The target was the transcriptional regulator WhiB from Actinomycetota.

Target sequence: MDWRHDAICRDEDPELFFPVGTSGPALMQIAEAKSVCRRCPVTESCLQWALESGQDAGVWGGMSEDERRALKRRSTRPRAHTA

Starting nanobody, numbered sequentially along the chain: EVQLVESGGGVVQPGGSLRLSCAASGFSLSRSQVYWYRQAAGIERELIASISLKGKTYYVDSVKGRFTISRDNSENTMYLQMNSLRAEDTGLYYCTAKHFGGYHLLHYPPKTYWGQGTLVTVSS

Backbone model:
């Protein structure tokens, strides 16, 4: 069965994971989205998929877009993220 | 067939007003986060305003109180009302939409579309 079927973010408003702007409300929305991801049984699969598929925007697998961008700038190759 | 087409740019004196329009085709703005960016010569493109699916707006400090972003879902068009224009507002203005096309975020991640830009010149 596709790991996406076990993701709990399916029960949330999808916009929760795509904060808009750079202000305090956007930071709070990021934290809320991360709290959902912390409860998700497939967080690692989700993060790996987001990195491999090049999702530049949104909170995926418990990481904000800025955090994933920072990972990409530092990584030699994404073997550090492979399962 | 997906397009975002900006219009309404032009030359205006300081203190003047312009309204930019961004018409979408091939997808619905009612299911989109919408943004306005601007790019002055020699500077990176900057986000200046955005509006969420639920209508929550955000503005950078340099345009707060002067610019208003809005969306008309019935016309599938978004707008940027620019008042009290200054020379520093001169630049190429782009609209952007992040479209949420399906219920399941992980199966249908949102797609981002860009317009071609419309030029705003504020000159004395």
């Amino acid at each position: 069965m596709d790991w996406r079927h076990d993701a709990i973010c399916r029960d949330e408003d999808p916009e929760l994971f795509f904060p808009v702007g750079t202000s305090g409300p956007a930071l709070m929305q990021i934290a809320e989205a991360k709290s959902v991801c912390r409860r998700c049984p497939v967080t690692e699969s989700c993060l790996q998929w987001a990195l491999e598929s090049g999702q530049d925007a949104g909170v995926w697998g418990g990481m904000s877009e800025d955090e994933r961008r920072a990972l990409k700038r530092r990584s030699t190759r994404p073997r550090a993220h492979t399962a | 067939e997906v397009q975002l087409v900006e219009s309404g740019g032009g030359v205006v004196q300081p203190g003047g007003s312009l309204r930019l329009s961004c018409a979408a085709s091939g997808f619905s703005l009612s299911r989109s986060q919408v943004y306005w960016y601007r790019q002055a010569a020699g500077i990176e493109r900057e986000l200046i305003a955005s509006i969420s699916l639920k209508g929550k707006t955000y503005y950078v400090d340099s345009v707060k109180g002067r610019f208003t972003i809005s969306r008309d879902n019935s016309e599938n068009t978004m707008y940027l009302q620019m008042n009290s224009l200054r020379a520093e507002d001169t630049g190429l203005y782009y609209c952007t939409a992040k479209h949420f096309g399906g219920y399941h975020l992980l199966h249908y991640p949102p797609k981002t579309y860009w317009g071609q830009g419309t030029l705003v010149t504020v000159s004395s």

All structures and binding outcomes described here were predicted in silico rather than measured.

## Round 1: P109→G

Carrying P109→G in CDR3, the binder was predicted to bind less well than the starting design, which remained the incumbent. Proline had rested against target W49 and W60, whereas the glycine variant could not be placed reliably on the target. The loss of both the proline ring and its restraint on the backbone was a plausible cause.

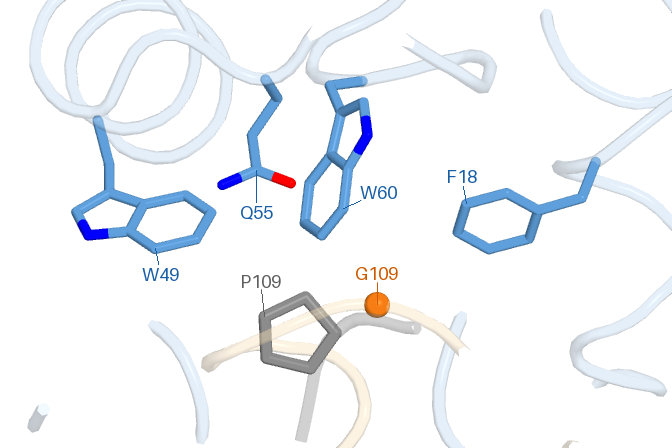
P109→G near target F18, W49, Q55 and W60, with the old side chain in gray, the new in orange and target residues in blue. Only one of the repeated predictions is pictured each time, with dashes for its possible hydrogen bonds; the text counts only contacts that most of the models share.

## Round 2: L105→W

The L105→W variant was expected to bind more tightly than the incumbent, and replaced it. In CDR3, leucine had touched target P14, F17, F18 and W60; tryptophan kept these partners and also reached C9. The broad indole probably filled this nonpolar patch more completely, outweighing some packing lost by binder Q33 and F100.

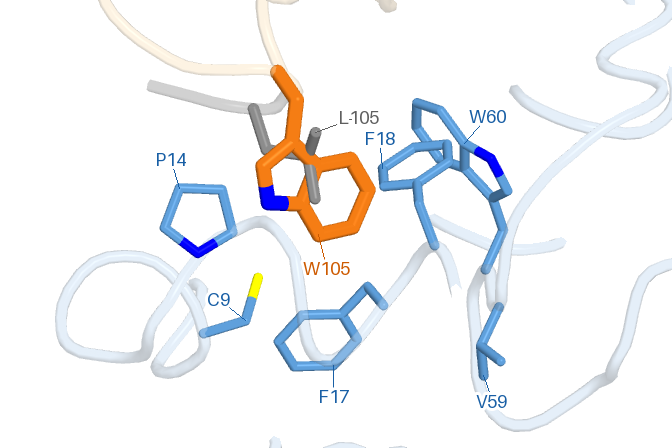
L105→W among target C9, P14, F17, F18 and W60.

## Round 3: P110→R

According to the prediction, the P110→R variant bound worse than the incumbent, and it was dropped. Both residues contacted target F18 from CDR3, but with arginine present, the neighboring binder P109 lost its contact with target W60. P110 may therefore have helped shape the loop and position its neighbor.

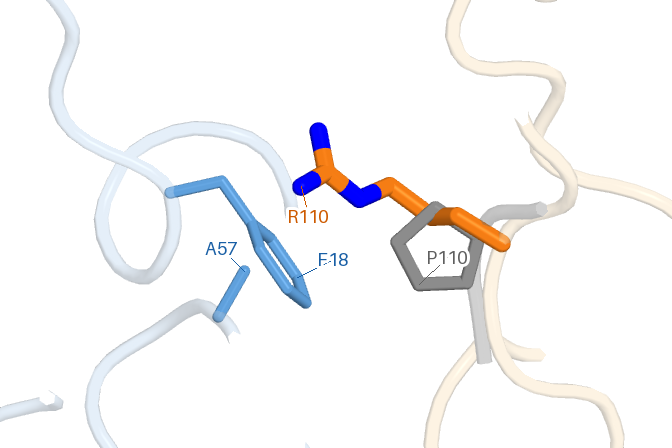
P110→R beside target F18 and A57.

## Round 4: L106→I

Against the target, the L106→I variant was predicted to outperform the incumbent, and the change was kept. This CDR3 leucine had contacted target W3, R4 and C9, with a backbone hydrogen bond to R4. Isoleucine preserved these interactions and recovered a contact with target W60 seen in the starting design. As the two residues are isomers, the gain likely came from a better-fitting shape.

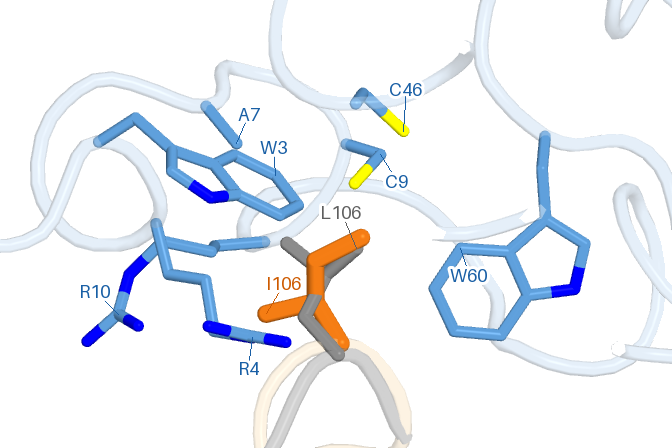
L106→I among target W3, R4, C9, R10 and W60.

## Round 5: H107→F

With H107→F in CDR3, the binder improved on the incumbent in predicted binding and took its place. Histidine had lain against target R4 and hydrogen-bonded to R10. Phenylalanine gave up that bond but packed against target R4, H5 and R10. Arginine offers a flat guanidinium group and a hydrocarbon stem to an aromatic ring, and this wider contact was apparently worth more than the hydrogen bond.

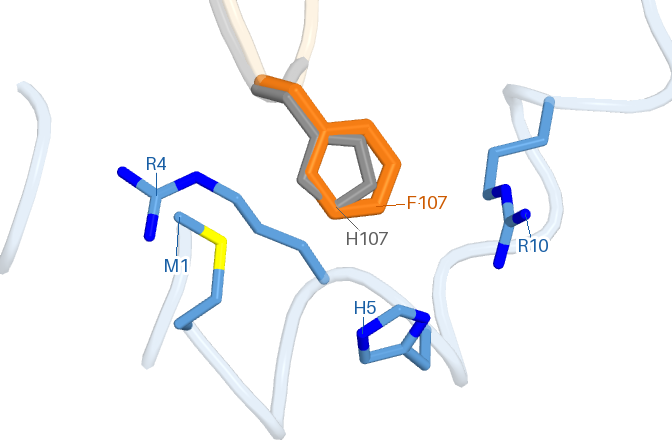
H107→F beside target R4, H5 and R10.

## Round 6: P109→Y

The P109→Y variant was expected to bind far less tightly than the incumbent and was discarded. By this stage, the proline contacted target W49, Q55 and W60. No dependable bound arrangement emerged for the tyrosine variant, so its contacts were unknown. Excess bulk or the loss of proline's backbone restraint could have been responsible.

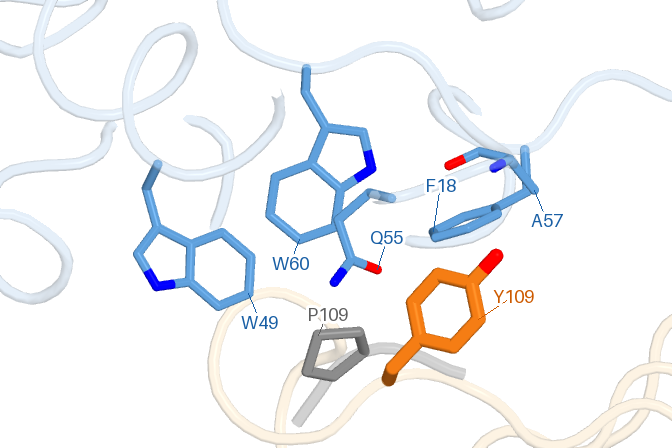
P109→Y near target W49, Q55 and W60.

## Round 7: W105→G

In the prediction, the W105→G variant bound much worse than the incumbent, which was retained. Tryptophan had spanned target C9, P14, F17, F18 and W60; with glycine, the binder's placement became uncertain. Removing the side chain presumably left this hydrophobic patch uncovered and may also have loosened CDR3.

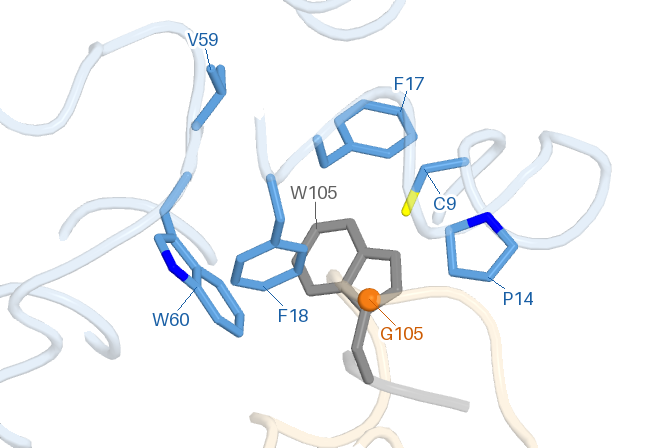
W105→G among target C9, P14, F17, F18 and W60.

## Round 8: F107→Q

The modelled F107→Q variant performed far worse against the target than the incumbent and was set aside. Glutamine formed a hydrogen bond to target R10 but lacked the ring's packing against R4, H5 and R10. Binder S50 also lost its hydrogen bond to the backbone of target V20. As with histidine, a polar link to R10 seemed a poor substitute for broad aromatic contact.

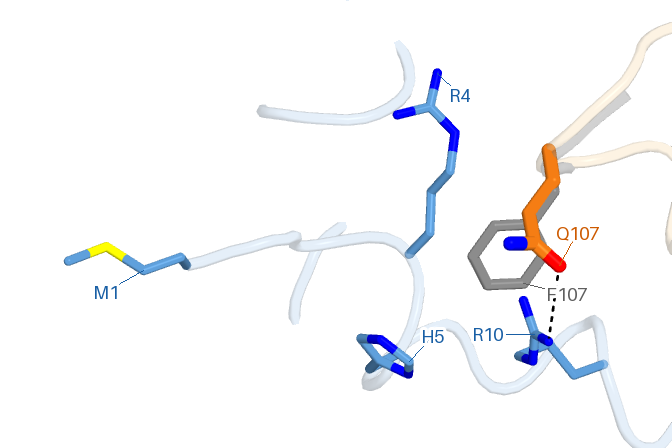
F107→Q beside target R4, H5 and R10.

## Round 9: I106→E

Carrying I106→E, the binder was severely impaired in predicted binding relative to the incumbent, so isoleucine stayed. Glutamate kept the backbone hydrogen bond to target R4 and formed a salt bridge with R10, but lost isoleucine's packing against W3, R4, C9 and W60. Elsewhere, binder S50, S52 and H104 lost interactions, while Q33 gained packing against target E15. The new ion pair probably could not repay the cost of placing a charge in a largely nonpolar site.

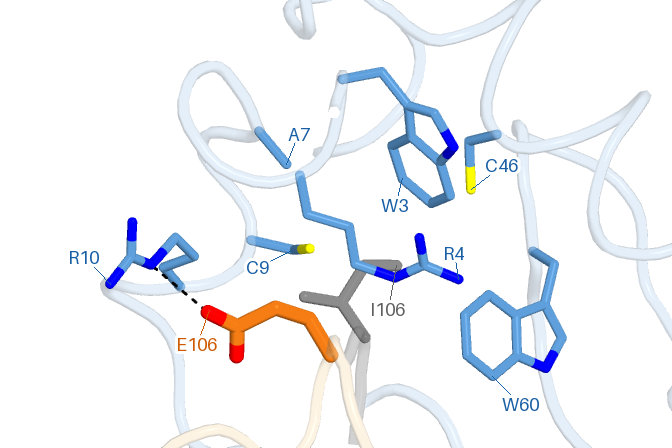
I106→E among target W3, R4, C9, R10 and W60.

## Round 10: K54→G

The K54→G variant was expected to bind less tightly than the incumbent and was not carried forward. In CDR2, lysine had formed a salt bridge with target D13 and a backbone hydrogen bond to E15. Glycine kept only the latter, and binder S50 and S52 lost interactions with target V20. The result suggested that a positive charge was useful beside this acidic stretch.

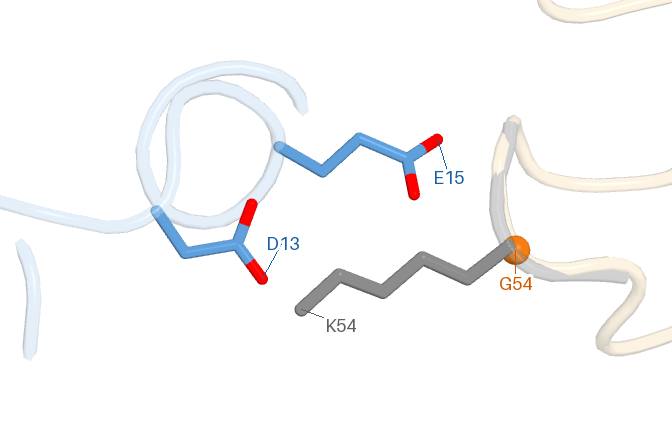
K54→G beside target D13 and E15.

## Round 11: F100→L

According to the prediction, the F100→L variant bound far worse than the incumbent, and it was rejected. Both CDR3 side chains contacted target F18, so the local contacts did not explain the size of the drop. Binder S50 lost its hydrogen bond to target V20, and S52 its packing there, but the same losses had accompanied the milder decline with K54→G.

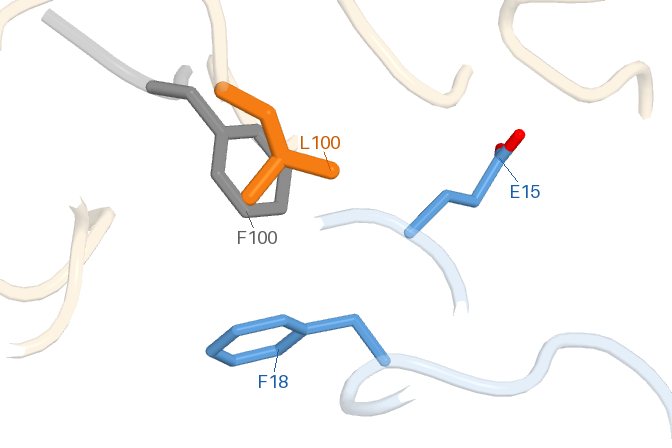
F100→L beside target E15 and F18.

## Round 12: W105→L

Against the target, the W105→L variant was computed to perform far worse than the incumbent, so tryptophan was retained. The restored leucine contacted target P14, F17, F18 and W60 but fell short of C9. Binder Q33 and F100 regained some packing, while S50 lost its hydrogen bond to target V20. This reversal supported the inference from round 2 that the patch favored the larger side chain.

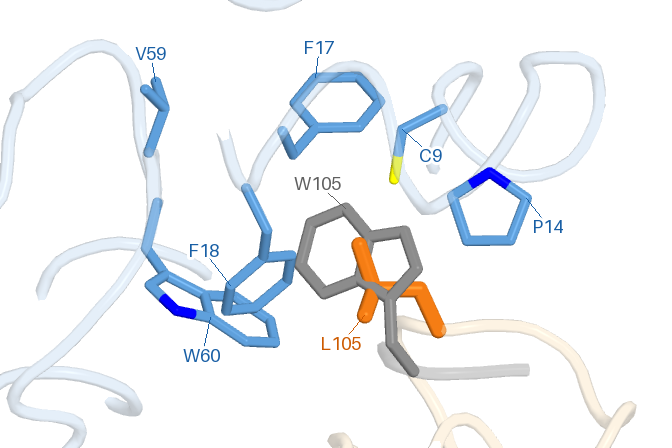
W105→L among target C9, P14, F17, F18 and W60.

## Round 13: K98→N

With K98→N in CDR3, the binder showed weaker predicted binding than the incumbent, and the change was dropped. Lysine had rested against target A57, whereas asparagine only grazed F18 and A57. Binder Q33 gained packing against target E15, but binder S50 and S52 lost interactions with target V20. Since lysine had made no salt bridge to the target, its reach may have mattered more than its charge.

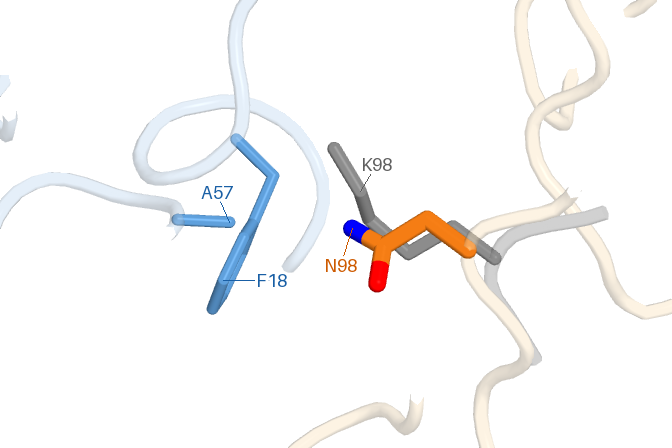
K98→N beside target F18 and A57.

## Round 14: P109→A

The P109→A variant was expected to bind less tightly than the incumbent, which stayed in place. Alanine preserved proline's contact with target W60 but not those with W49 and Q55. Binder H104 gained a hydrogen bond to the backbone of target C9, while binder S50 and S52 lost interactions with target V20. With glycine, tyrosine and alanine all disfavored, proline appeared to offer a useful combination of compact packing and rigidity.

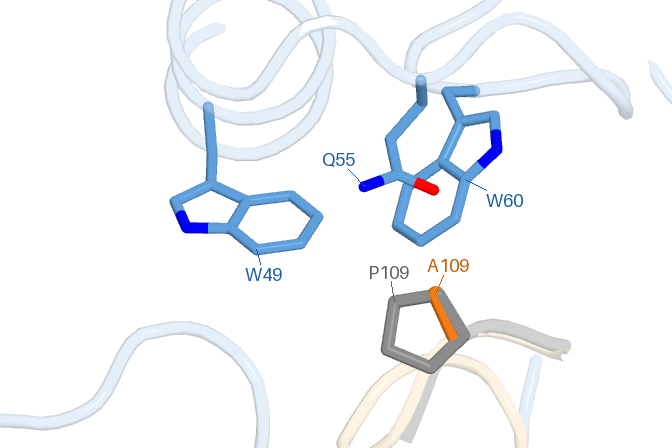
P109→A beside target W49, Q55 and W60.

## Round 15: Q33→R

In the prediction, the Q33→R variant bound much worse than the incumbent and was discarded. From CDR1, glutamine had hydrogen-bonded to target E15 and the backbone of F18 while touching V20. Arginine formed a salt bridge with E15 and still touched V20, but lost the bond to F18. Binder S50 and S52 also lost interactions with target V20, as did binder Y58 with target G21. The longer side chain may have disturbed the fit of this target loop against CDR2.

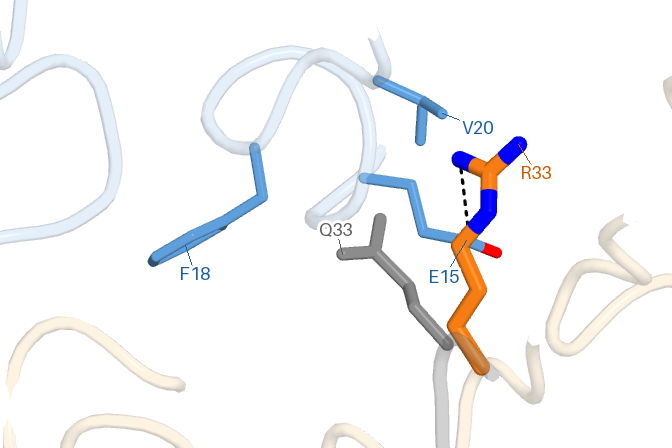
Q33→R beside target E15, F18 and V20.

## Round 16: F107→L

The modelled F107→L variant performed far worse against the target than the incumbent and was not kept. Leucine retained phenylalanine's contact with target R4 but missed H5 and R10. Packing between binder S52 and target V20, and between binder H104 and target C9, also disappeared. Hydrophobicity alone thus seemed insufficient without the span of the phenyl ring.

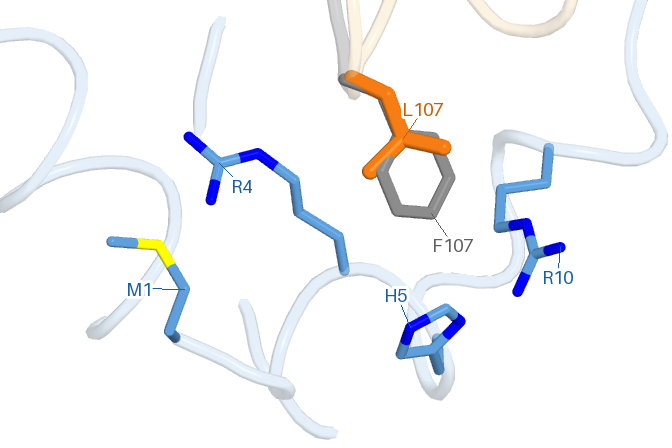
F107→L beside target R4, H5 and R10.

## Final design and target preferences

The best design carried L105→W, L106→I and H107→F. It was predicted to bind far better than the starting nanobody, although confidence in its modelled interface was only moderate.

Final sequence: EVQLVESGGGVVQPGGSLRLSCAASGFSLSRSQVYWYRQAAGIERELIASISLKGKTYYVDSVKGRFTISRDNSENTMYLQMNSLRAEDTGLYYCTAKHFGGYHWIFYPPKTYWGQGTLVTVSS

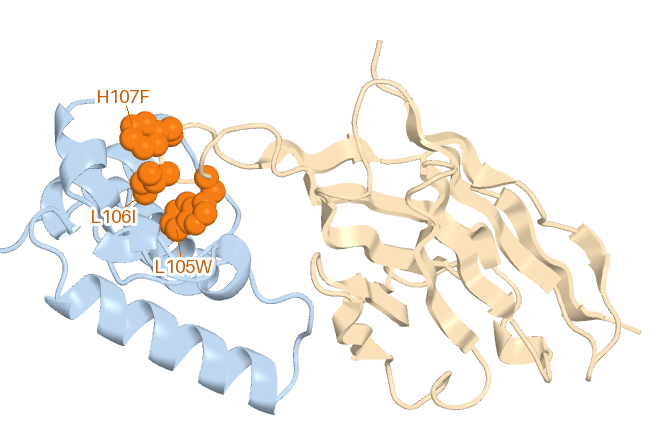
The final complex, with the target in pale blue, the binder in pale orange and the side chains changed from the start as orange spheres.

The predictions favored a closely fitted hydrophobic segment in CDR3. This meant tryptophan at binder position 105 over target C9, P14, F17, F18 and W60; isoleucine at 106 against target W3, R4, C9 and W60; and a phenyl ring at 107 across target R4, H5 and R10. Around this segment, they favored prolines at binder positions 109 and 110, an aromatic ring at 100 beside target F18, and the long lysine side chain at 98.

Outside CDR3, the preferences tested were polar: a positive charge at binder position 54 for target D13, and glutamine at 33 for hydrogen bonds to target E15 and the F18 backbone. Binder Y35, S50, S52 and Y58 lined the target loop from V20 to S23, but were never varied.

The predictions disfavored shrinking the aromatic anchors, replacing either proline, and trading a well-fitted side chain for a new salt bridge. Even beside the target's charged residues, an added ion pair or hydrogen bond did not make up for a loss of fit.